# Mutating a minibinder against a Burkholderiales porin domain-containing protein

Our target was a porin domain-containing protein from Burkholderiales, with this sequence: MNLRNSTLTAACCAATCLWAAPARANLQIYGALDSFLQYARIGSQTSVGLMSGGASTSRFGFIGSEDLGGGLRASFRLESGFDLMSGRPQSATSLYNREANVALGSERWGTIKLGKQYPAIVPEAADPFYLVGQLSPFASTAIVGSDLGRGAASLPGRIENAISYKTPTYGGLDVTVLYAFRNAAGASPIASNAGAVANFARGPLMLSGAYNAIWAATSSTPGGAPDGPRTDSVMASASYAFGPTLASFAYTLMRPTAPGTLVAQVYSVGAIWQRGPYALRADIAYRTIAGQASHALGALLGYDYQFSKLTGVYVRVGGFRNTGQSALSFGSAPLTAPGMSSTVFALGLRQKF

We started from this 85-residue minibinder: SREELKEEFERKLQKLVNILRNYDLSQRGRIYVRFQANYFMSELKELDKRSDEEIEELVEDIDSRLFWLALEFGDDIPDLDELLE

This is the structural model for those sequences.
Amino acid sequence: MNLRNSTLTAACCAATCLWAAPARANLQIYGALDSFLQYARIGSQTSVGLMSGGASTSRFGFIGSEDLGGGLRASFRLESGFDLMSGRPQSATSLYNREANVALGSERWGTIKLGKQYPAIVPEAADPFYLVGQLSPFASTAIVGSDLGRGAASLPGRIENAISYKTPTYGGLDVTVLYAFRNAAGASPIASNAGAVANFARGPLMLSGAYNAIWAATSSTPGGAPDGPRTDSVMASASYAFGPTLASFAYTLMRPTAPGTLVAQVYSVGAIWQRGPYALRADIAYRTIAGQASHALGALLGYDYQFSKLTGVYVRVGGFRNTGQSALSFGSAPLTAPGMSSTVFALGLRQKF
Amino acid sequence: SREELKEEFERKLQKLVNILRNYDLSQRGRIYVRFQANYFMSELKELDKRSDEEIEELVEDIDSRLFWLALEFGDDIPDLDELLE
Repeated sequence: MNLRNSTLTAACCAATCLWAAPARANLQIYGALDSFLQYARIGSQTSVGLMSGGASTSRFGFIGSEDLGGGLRASFRLESGFDLMSGRPQSATSLYNREANVALGSERWGTIKLGKQYPAIVPEAADPFYLVGQLSPFASTAIVGSDLGRGAASLPGRIENAISYKTPTYGGLDVTVLYAFRNAAGASPIASNAGAVANFARGPLMLSGAYNAIWAATSSTPGGAPDGPRTDSVMASASYAFGPTLASFAYTLMRPTAPGTLVAQVYSVGAIWQRGPYALRADIAYRTIAGQASHALGALLGYDYQFSKLTGVYVRVGGFRNTGQSALSFGSAPLTAPGMSSTVFALGLRQKF
Repeated sequence: SREELKEEFERKLQKLVNILRNYDLSQRGRIYVRFQANYFMSELKELDKRSDEEIEELVEDIDSRLFWLALEFGDDIPDLDELLE
């Protein structure tokens, strides 16, 4: 009986797994494929297109964990986003652009995570559209800082070079703190991001509060290392469950610190109703800029139907209205000038694996 | 029967609690699952005050939440189909 090219390696792996009960490593491969057809009016113009990621980002990933005994667990996650319509990666420079991290933790002591991860923000579930940038009024308003002046930053969806610590849950409360490095010689400050989020849940009520400091990179000048401009971000949310309905309110503040910059606030109200294979969703988000008559109002209605736990279709209908210098819209229907409006209708298909 | 409905609700709530205990959920799922567990735990405390029809609706509600959990947050939960059965 001849055989295997790597019999010793396979045997060692198998023997290790068999001898390591109850400590057992595992690996799961997962993903989502999401496409939608969109009709949009953008000002006076009409757009029709087929797009990726209307209800969730198209993505694939690997997760794994190992029970180390004594309540201690090691884990990892690698997750890559892509455009389903072209097969191109979401990022040209980062293969695992959505998550790339290792973690060590326990229920008793909490969890330390190292690598690329989410910033310390309110939970995605506080947005009826789960912070999907293509089609969410809250996501299209709450994190935007690029229109607040020179030196203002938007809140990034992912933080690189980060360490975070999440506390155990006590009385429905947990807290995560995060600190991230520029990893650049001569950086001032050394940090790229720092933040914290507190989450509290009791009975039908969920509350969250978050702060993020975001430092822009500095230009180098001979003889000095000037400070990078900081943008401060505050988020808060409250959600309440009653029957098949989860209603949510969210607030954000975006405050750049560079001279001459502006402050934005966002208010969002929405709900999800879910029963059997059906879901209905609604959200309204309103953004103001202090000291200007510049406002954005976004709204979206959604209907979802699931053929199974893994495959479903969805409809989205909504739009944005802007005044003054504001030009905010869904990621799927960007505006080209201040004060414009958009209206979207989308029909999508999502499949998970 | 009323007692069968109560037992079914408790059984399904225990599935939600077991997901929290046995899995390291992502940020996407951790707070949502804990929130749902806390909500249904509060309903468990009031279960004797509910009519039979209200209890049946609660069973349907928790079934719906477990069903949507697989789609929205199943990336973090190995063998979710077996757990939800």

The site consisted mostly of target strands and loops. The binder's second helix lay along target residues including P123, M206, A241 and L246. Its third helix ran past the target's Q274 to A279 and reached a basic region containing R59, R77, R281, R350 and K352.

Every structure and binding effect here was computed, not observed. At each step, a script mutated the best design so far, which we will call the reference, and the variant was compared with it.

## Step 1: Y to K at position 39

We began in the binder's second helix, with Y to K at position 39. The tyrosine had rested on target P204 and A241 and hydrogen-bonded to the backbone of G203 and G243.

The mutation was predicted to be tolerated, and the reference stood. Lysine lay against target G203 and A241 without those bonds, suggesting that they contributed little.

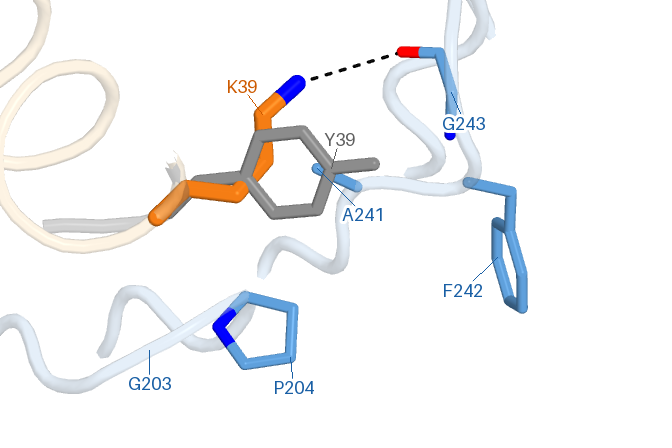
Y to K at binder position 39 beside target G203, P204, A241 and G243, with the old side chain gray, the new one orange and target residues blue. Only one of the repeated predictions is pictured each time, with dashes for its possible hydrogen bonds; some don't hold up in repeat predictions, and the text doesn't count them.

## Step 2: D to E at position 24 and F to H at position 67

Next came D to E at position 24, in a loop, and F to H at position 67, in the third helix. The aspartate had hydrogen-bonded to target S75, while the ring touched G276, P277, Q306, S308 and K309.

Predicted affinity held level, so neither was kept. Glutamate only grazed the target. Histidine still met target K309 and had a backbone hydrogen bond with Q306, so phenylalanine's wider coverage seemed dispensable.

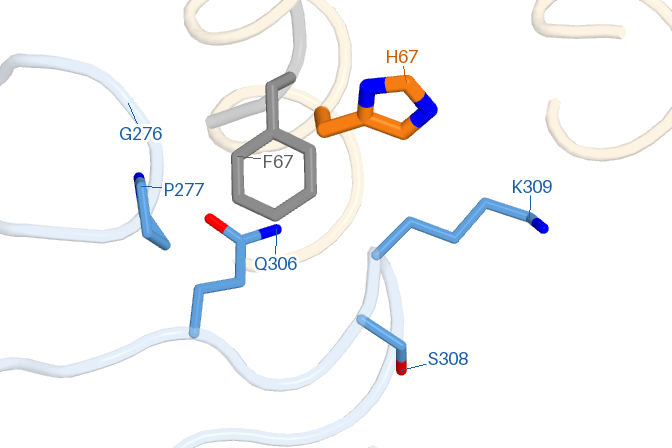
F to H at binder position 67, with target G276, P277, Q306, S308 and K309.

## Step 3: R to A at position 28 and Y to K at position 39

Here R to A at position 28, in the second helix, accompanied Y to K at position 39. The arginine had touched target Y118 and formed a salt bridge with E124, but sat near the like-charged R59. The tyrosine had lain on target P204 and A241.

The pair performed like the reference in silico and was set aside. Alanine still touched target E124, and lysine bonded to the G243 backbone. Relief from repulsion may have offset the lost salt bridge.

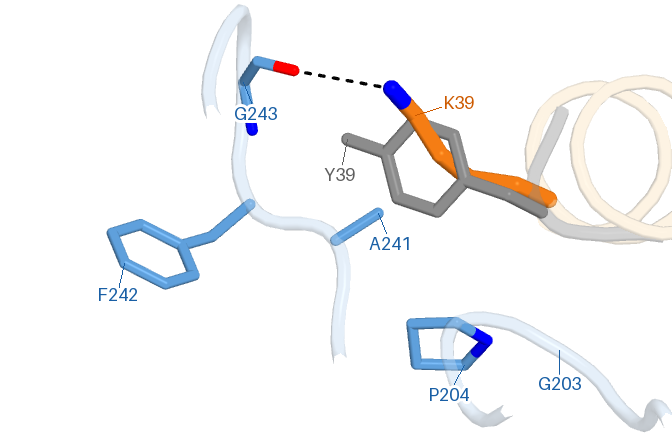
Y to K at binder position 39, with target G203, P204, A241 and G243.

## Step 4: Q to L at position 27

With Q to L at position 27, we removed a second-helix amide that hydrogen-bonded to the backbone of target I121.

The variant was about as likely to bind, by the model, and was not retained. Leucine merely brushed target N199, so the bond was apparently expendable.

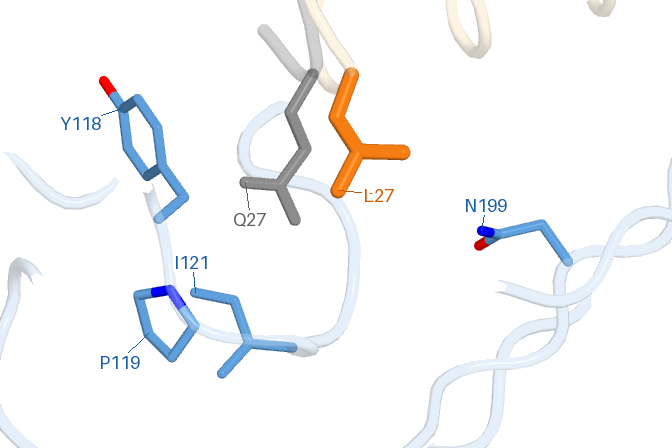
Q to L at binder position 27, with target Y118, P119, I121 and N199.

## Step 5: E to Y at position 57 and L to I at position 71

Both mutations fell in the third helix: E to Y at position 57 and L to I at position 71. The glutamate had scarcely reached target R275, whereas the leucine rested against Q306, R350 and K352.

This design was predicted to bind about equally well, leaving the reference unchanged. Tyrosine remained peripheral, and isoleucine touched target Q306 and K309, plausibly an even trade between similar hydrophobic side chains.

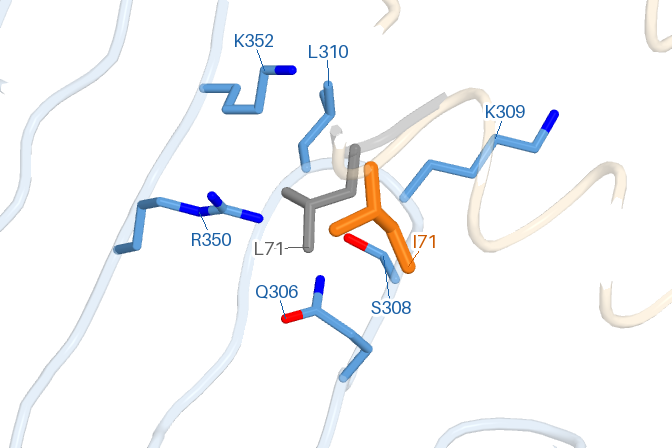
L to I at binder position 71, with target Q306, K309, R350 and K352.

## Step 6: N to D at position 22 and S to W at position 64

We then combined N to D at position 22, in the first helix, with S to W at position 64, in the third. Asparagine had grazed target R73. Serine had touched R275 and bonded to the G276 backbone.

Predicted affinity hardly moved, and both were dropped. Aspartate found no steady partner. Tryptophan covered target G276 and P277, perhaps just compensating for serine's hydrogen bond.

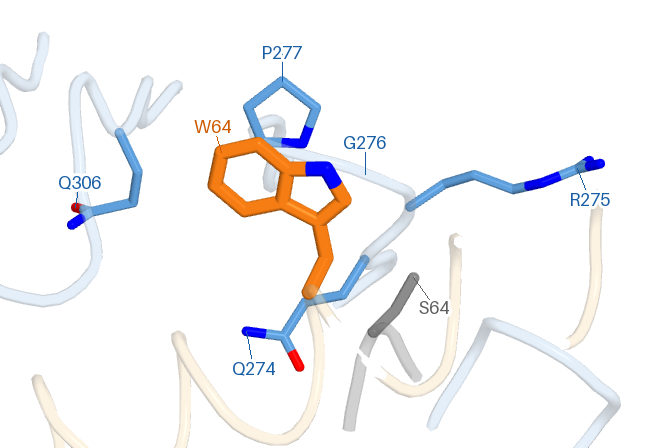
S to W at binder position 64, with target R275, G276 and P277.

## Step 7: F to W at position 35

Now consider F to W at position 35. This second-helix ring had occupied a largely hydrophobic patch formed by target P204, L205, M206, Y240, A241 and L246.

The variant was predicted to bind better and became the reference. The binder shifted, placing tryptophan against target A241, P244, T245, L246, I272 and Q274, with hydrogen bonds to the backbone of G243 and T245. An indole offers both a broad nonpolar face and an NH donor, which probably suited this patch. The shift may also have helped, since binder D24 gained a salt bridge with target K166 and binder Y32 bonded to target Q274.

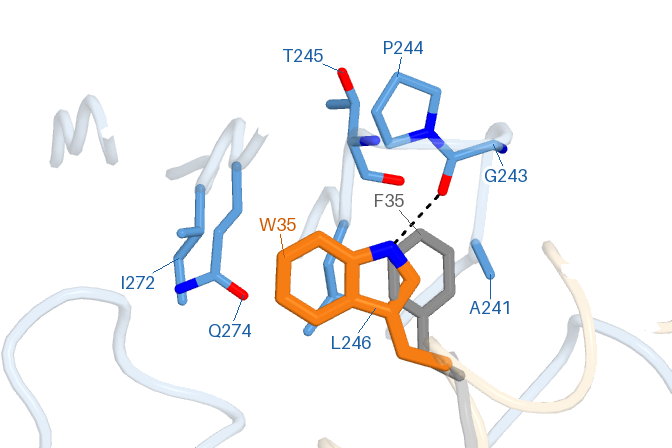
F to W at binder position 35, with the old binder laid onto the new pose and target A241, G243, T245, L246, I272 and Q274 drawn.

## Step 8: E to I at position 72

In the third helix we tried E to I at position 72. Glutamate had touched target Y130 and formed salt bridges with R281 and R350, despite the nearby acidic D304.

Predicted affinity fell sharply, and the mutation was discarded. Isoleucine kept the contact with target Y130 but lost the bridges. Most likely, a hydrocarbon beside those arginines left their charges poorly compensated.

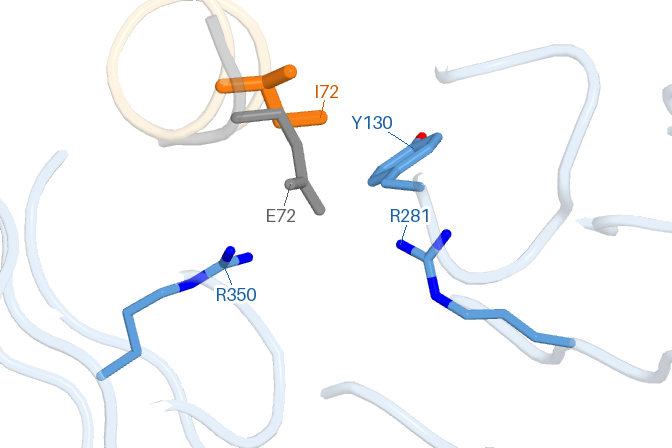
E to I at binder position 72, with target Y130, R281 and R350.

## Step 9: Y to R at position 32

Back in the second helix, Y to R at position 32 replaced a ring that leaned on target Q274 and hydrogen-bonded to it.

The mutation was predicted to be tolerated, without displacing the reference. The binder shifted, and arginine touched target A125 and bonded to Y130. Binder R34 gained a salt bridge with target D174 while binder D24 lost its bridge to K166, so the exchanges may have cancelled.

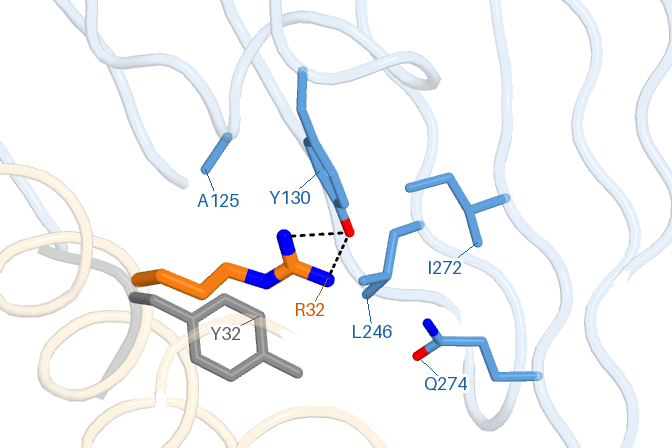
Y to R at binder position 32, with the old binder laid onto the new pose and target A125, Y130 and Q274 drawn.

## Step 10: W to H at position 68

What about W to H at position 68? This third-helix tryptophan had spread across target Q274, P277, Y278, A279, D304 and Q306, with hydrogen bonds to G276 and Q306.

The variant matched the reference in silico and was not adopted. Histidine touched and bonded to target Q274 and Q306. The contacts do not explain why so much packing could be spared.

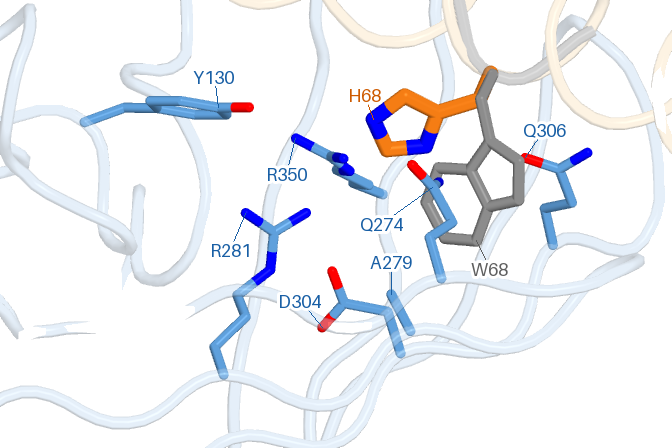
W to H at binder position 68, with target Q274, A279, D304 and Q306.

## Step 11: R to K at position 21 and S to Y at position 64

This step joined R to K at position 21, in the first helix, with S to Y at position 64. Arginine had no steady target contact, and serine now touched only target G276.

Together they outperformed the reference in silico, and both were carried forward. Lysine grazed target E107, while tyrosine covered G276 and P277. Aromatic packing on proline is a plausible contributor, but neither mutation was tested alone. Recall that tryptophan touched the same residues in step 6 with no predicted gain, though in another background.

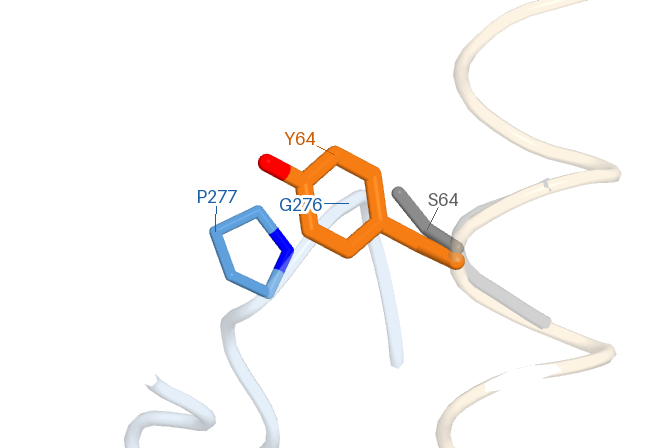
S to Y at binder position 64, with target G276 and P277.

## Step 12: P to T at position 78

In the loop after the third helix came P to T at position 78. Proline had rested on target Q28, with a backbone hydrogen bond to it.

Predicted affinity stayed about the same, so proline remained. Threonine preserved both interactions and also reached target I63. A bond made through the backbone presumably depended little on the side chain.

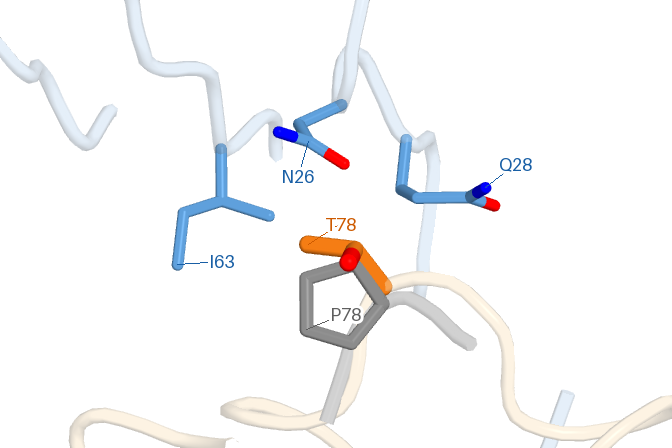
P to T at binder position 78, with target N26, Q28 and I63.

## Step 13: F to M at position 67

We also tested F to M at position 67, where the ring now touched target K309 and the backbone bonded to Q306.

The variant was no more or less likely to bind, by the model, and was left behind. Methionine kept both contacts and added target S308. As in step 2, phenylalanine itself seemed unnecessary.

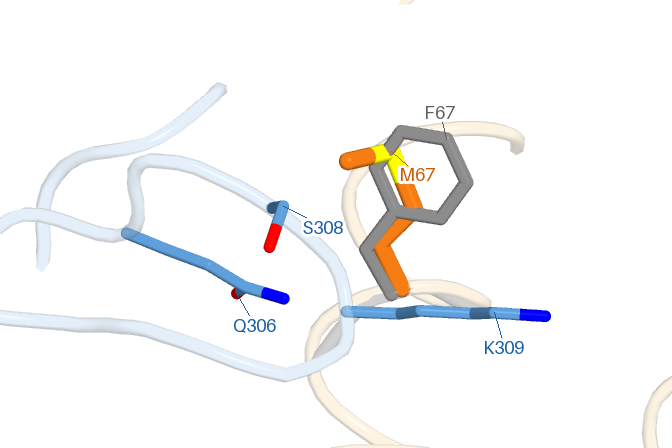
F to M at binder position 67, with target Q306, S308 and K309.

## Step 14: R to A at position 28

Here we made R to A at position 28 on its own. In this reference, arginine lay against target E124, A125 and Y130, forming a salt bridge with E124 and bonding to the Y130 backbone.

The mutation was predicted to be advantageous and joined the reference. Alanine still touched target E124 and A125, and binder Q27 regained its bond to the target's I121 backbone. Perhaps a small, helix-favoring residue let the helix settle more comfortably. The neutral result in step 3, with a second mutation and before the pose shifted, suggests that the benefit depended on context.

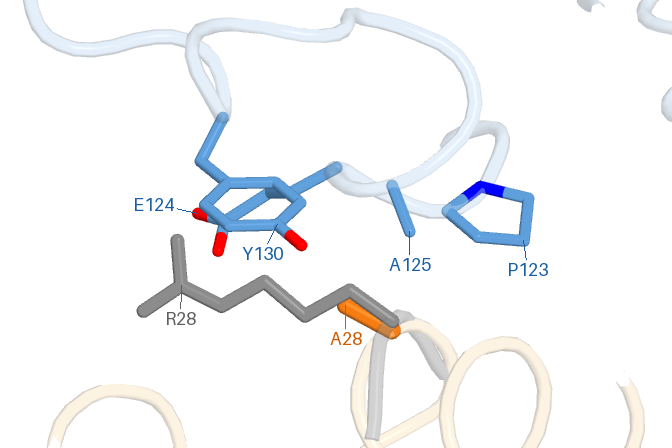
R to A at binder position 28, with target P123, E124, A125 and Y130.

## Step 15: R to H at position 34 and D to Q at position 76

We paired R to H at position 34, in the second helix, with D to Q at position 76, in the third. Arginine had lain on target A201 and M206, and aspartate had formed a salt bridge with R77.

The pair was predicted to bind worse and was not kept. Histidine preserved the packing and added a bond to the target's G203 backbone, but glutamine hardly reached R77. The lost bridge is a reasonable suspect, although binder Q27 and I31 also left target P123, and neither mutation was isolated.

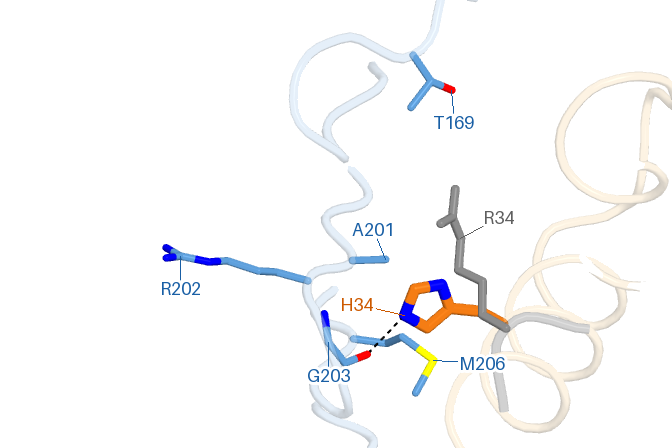
R to H at binder position 34, with target T169, A201, G203 and M206.

## The resulting design

The best design came from step 14. It carried K21, A28, W35 and Y64, had a confidently modelled interface, and was predicted to bind far better than the start.

Its sequence was: SREELKEEFERKLQKLVNILKNYDLSQAGRIYVRWQANYFMSELKELDKRSDEEIEELVEDIDYRLFWLALEFGDDIPDLDELLE

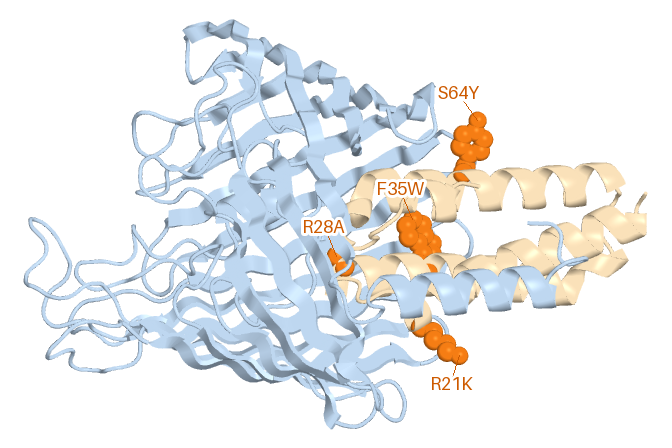
The final complex, with the target pale blue, the binder pale orange and side chains differing from the start as orange spheres.

## What this target wants from a binder

The predictions favored tryptophan at binder position 35, where it could cover target A241, L246 and I272 while bonding to nearby backbone. With that in place, they favored a small alanine at binder position 28, against target E124 and A125. Tyrosine at binder position 64, over target G276 and P277, was supported only together with lysine at 21.

They also favored acidic side chains facing the target's basic region. The clearest case was binder E72, paired with target R281 and R350. Binder D76, paired with target R77, had weaker support, and binder D75 bridged target R59 and K352 but was never varied.

Binder positions 27, 32, 39, 67, 68, 71 and 78 accepted the substitutions tried, so even extensive contact did not make a residue essential. What the predictions warned against was trading the charge at 72 for a hydrophobic side chain and, less certainly, neutralizing 76.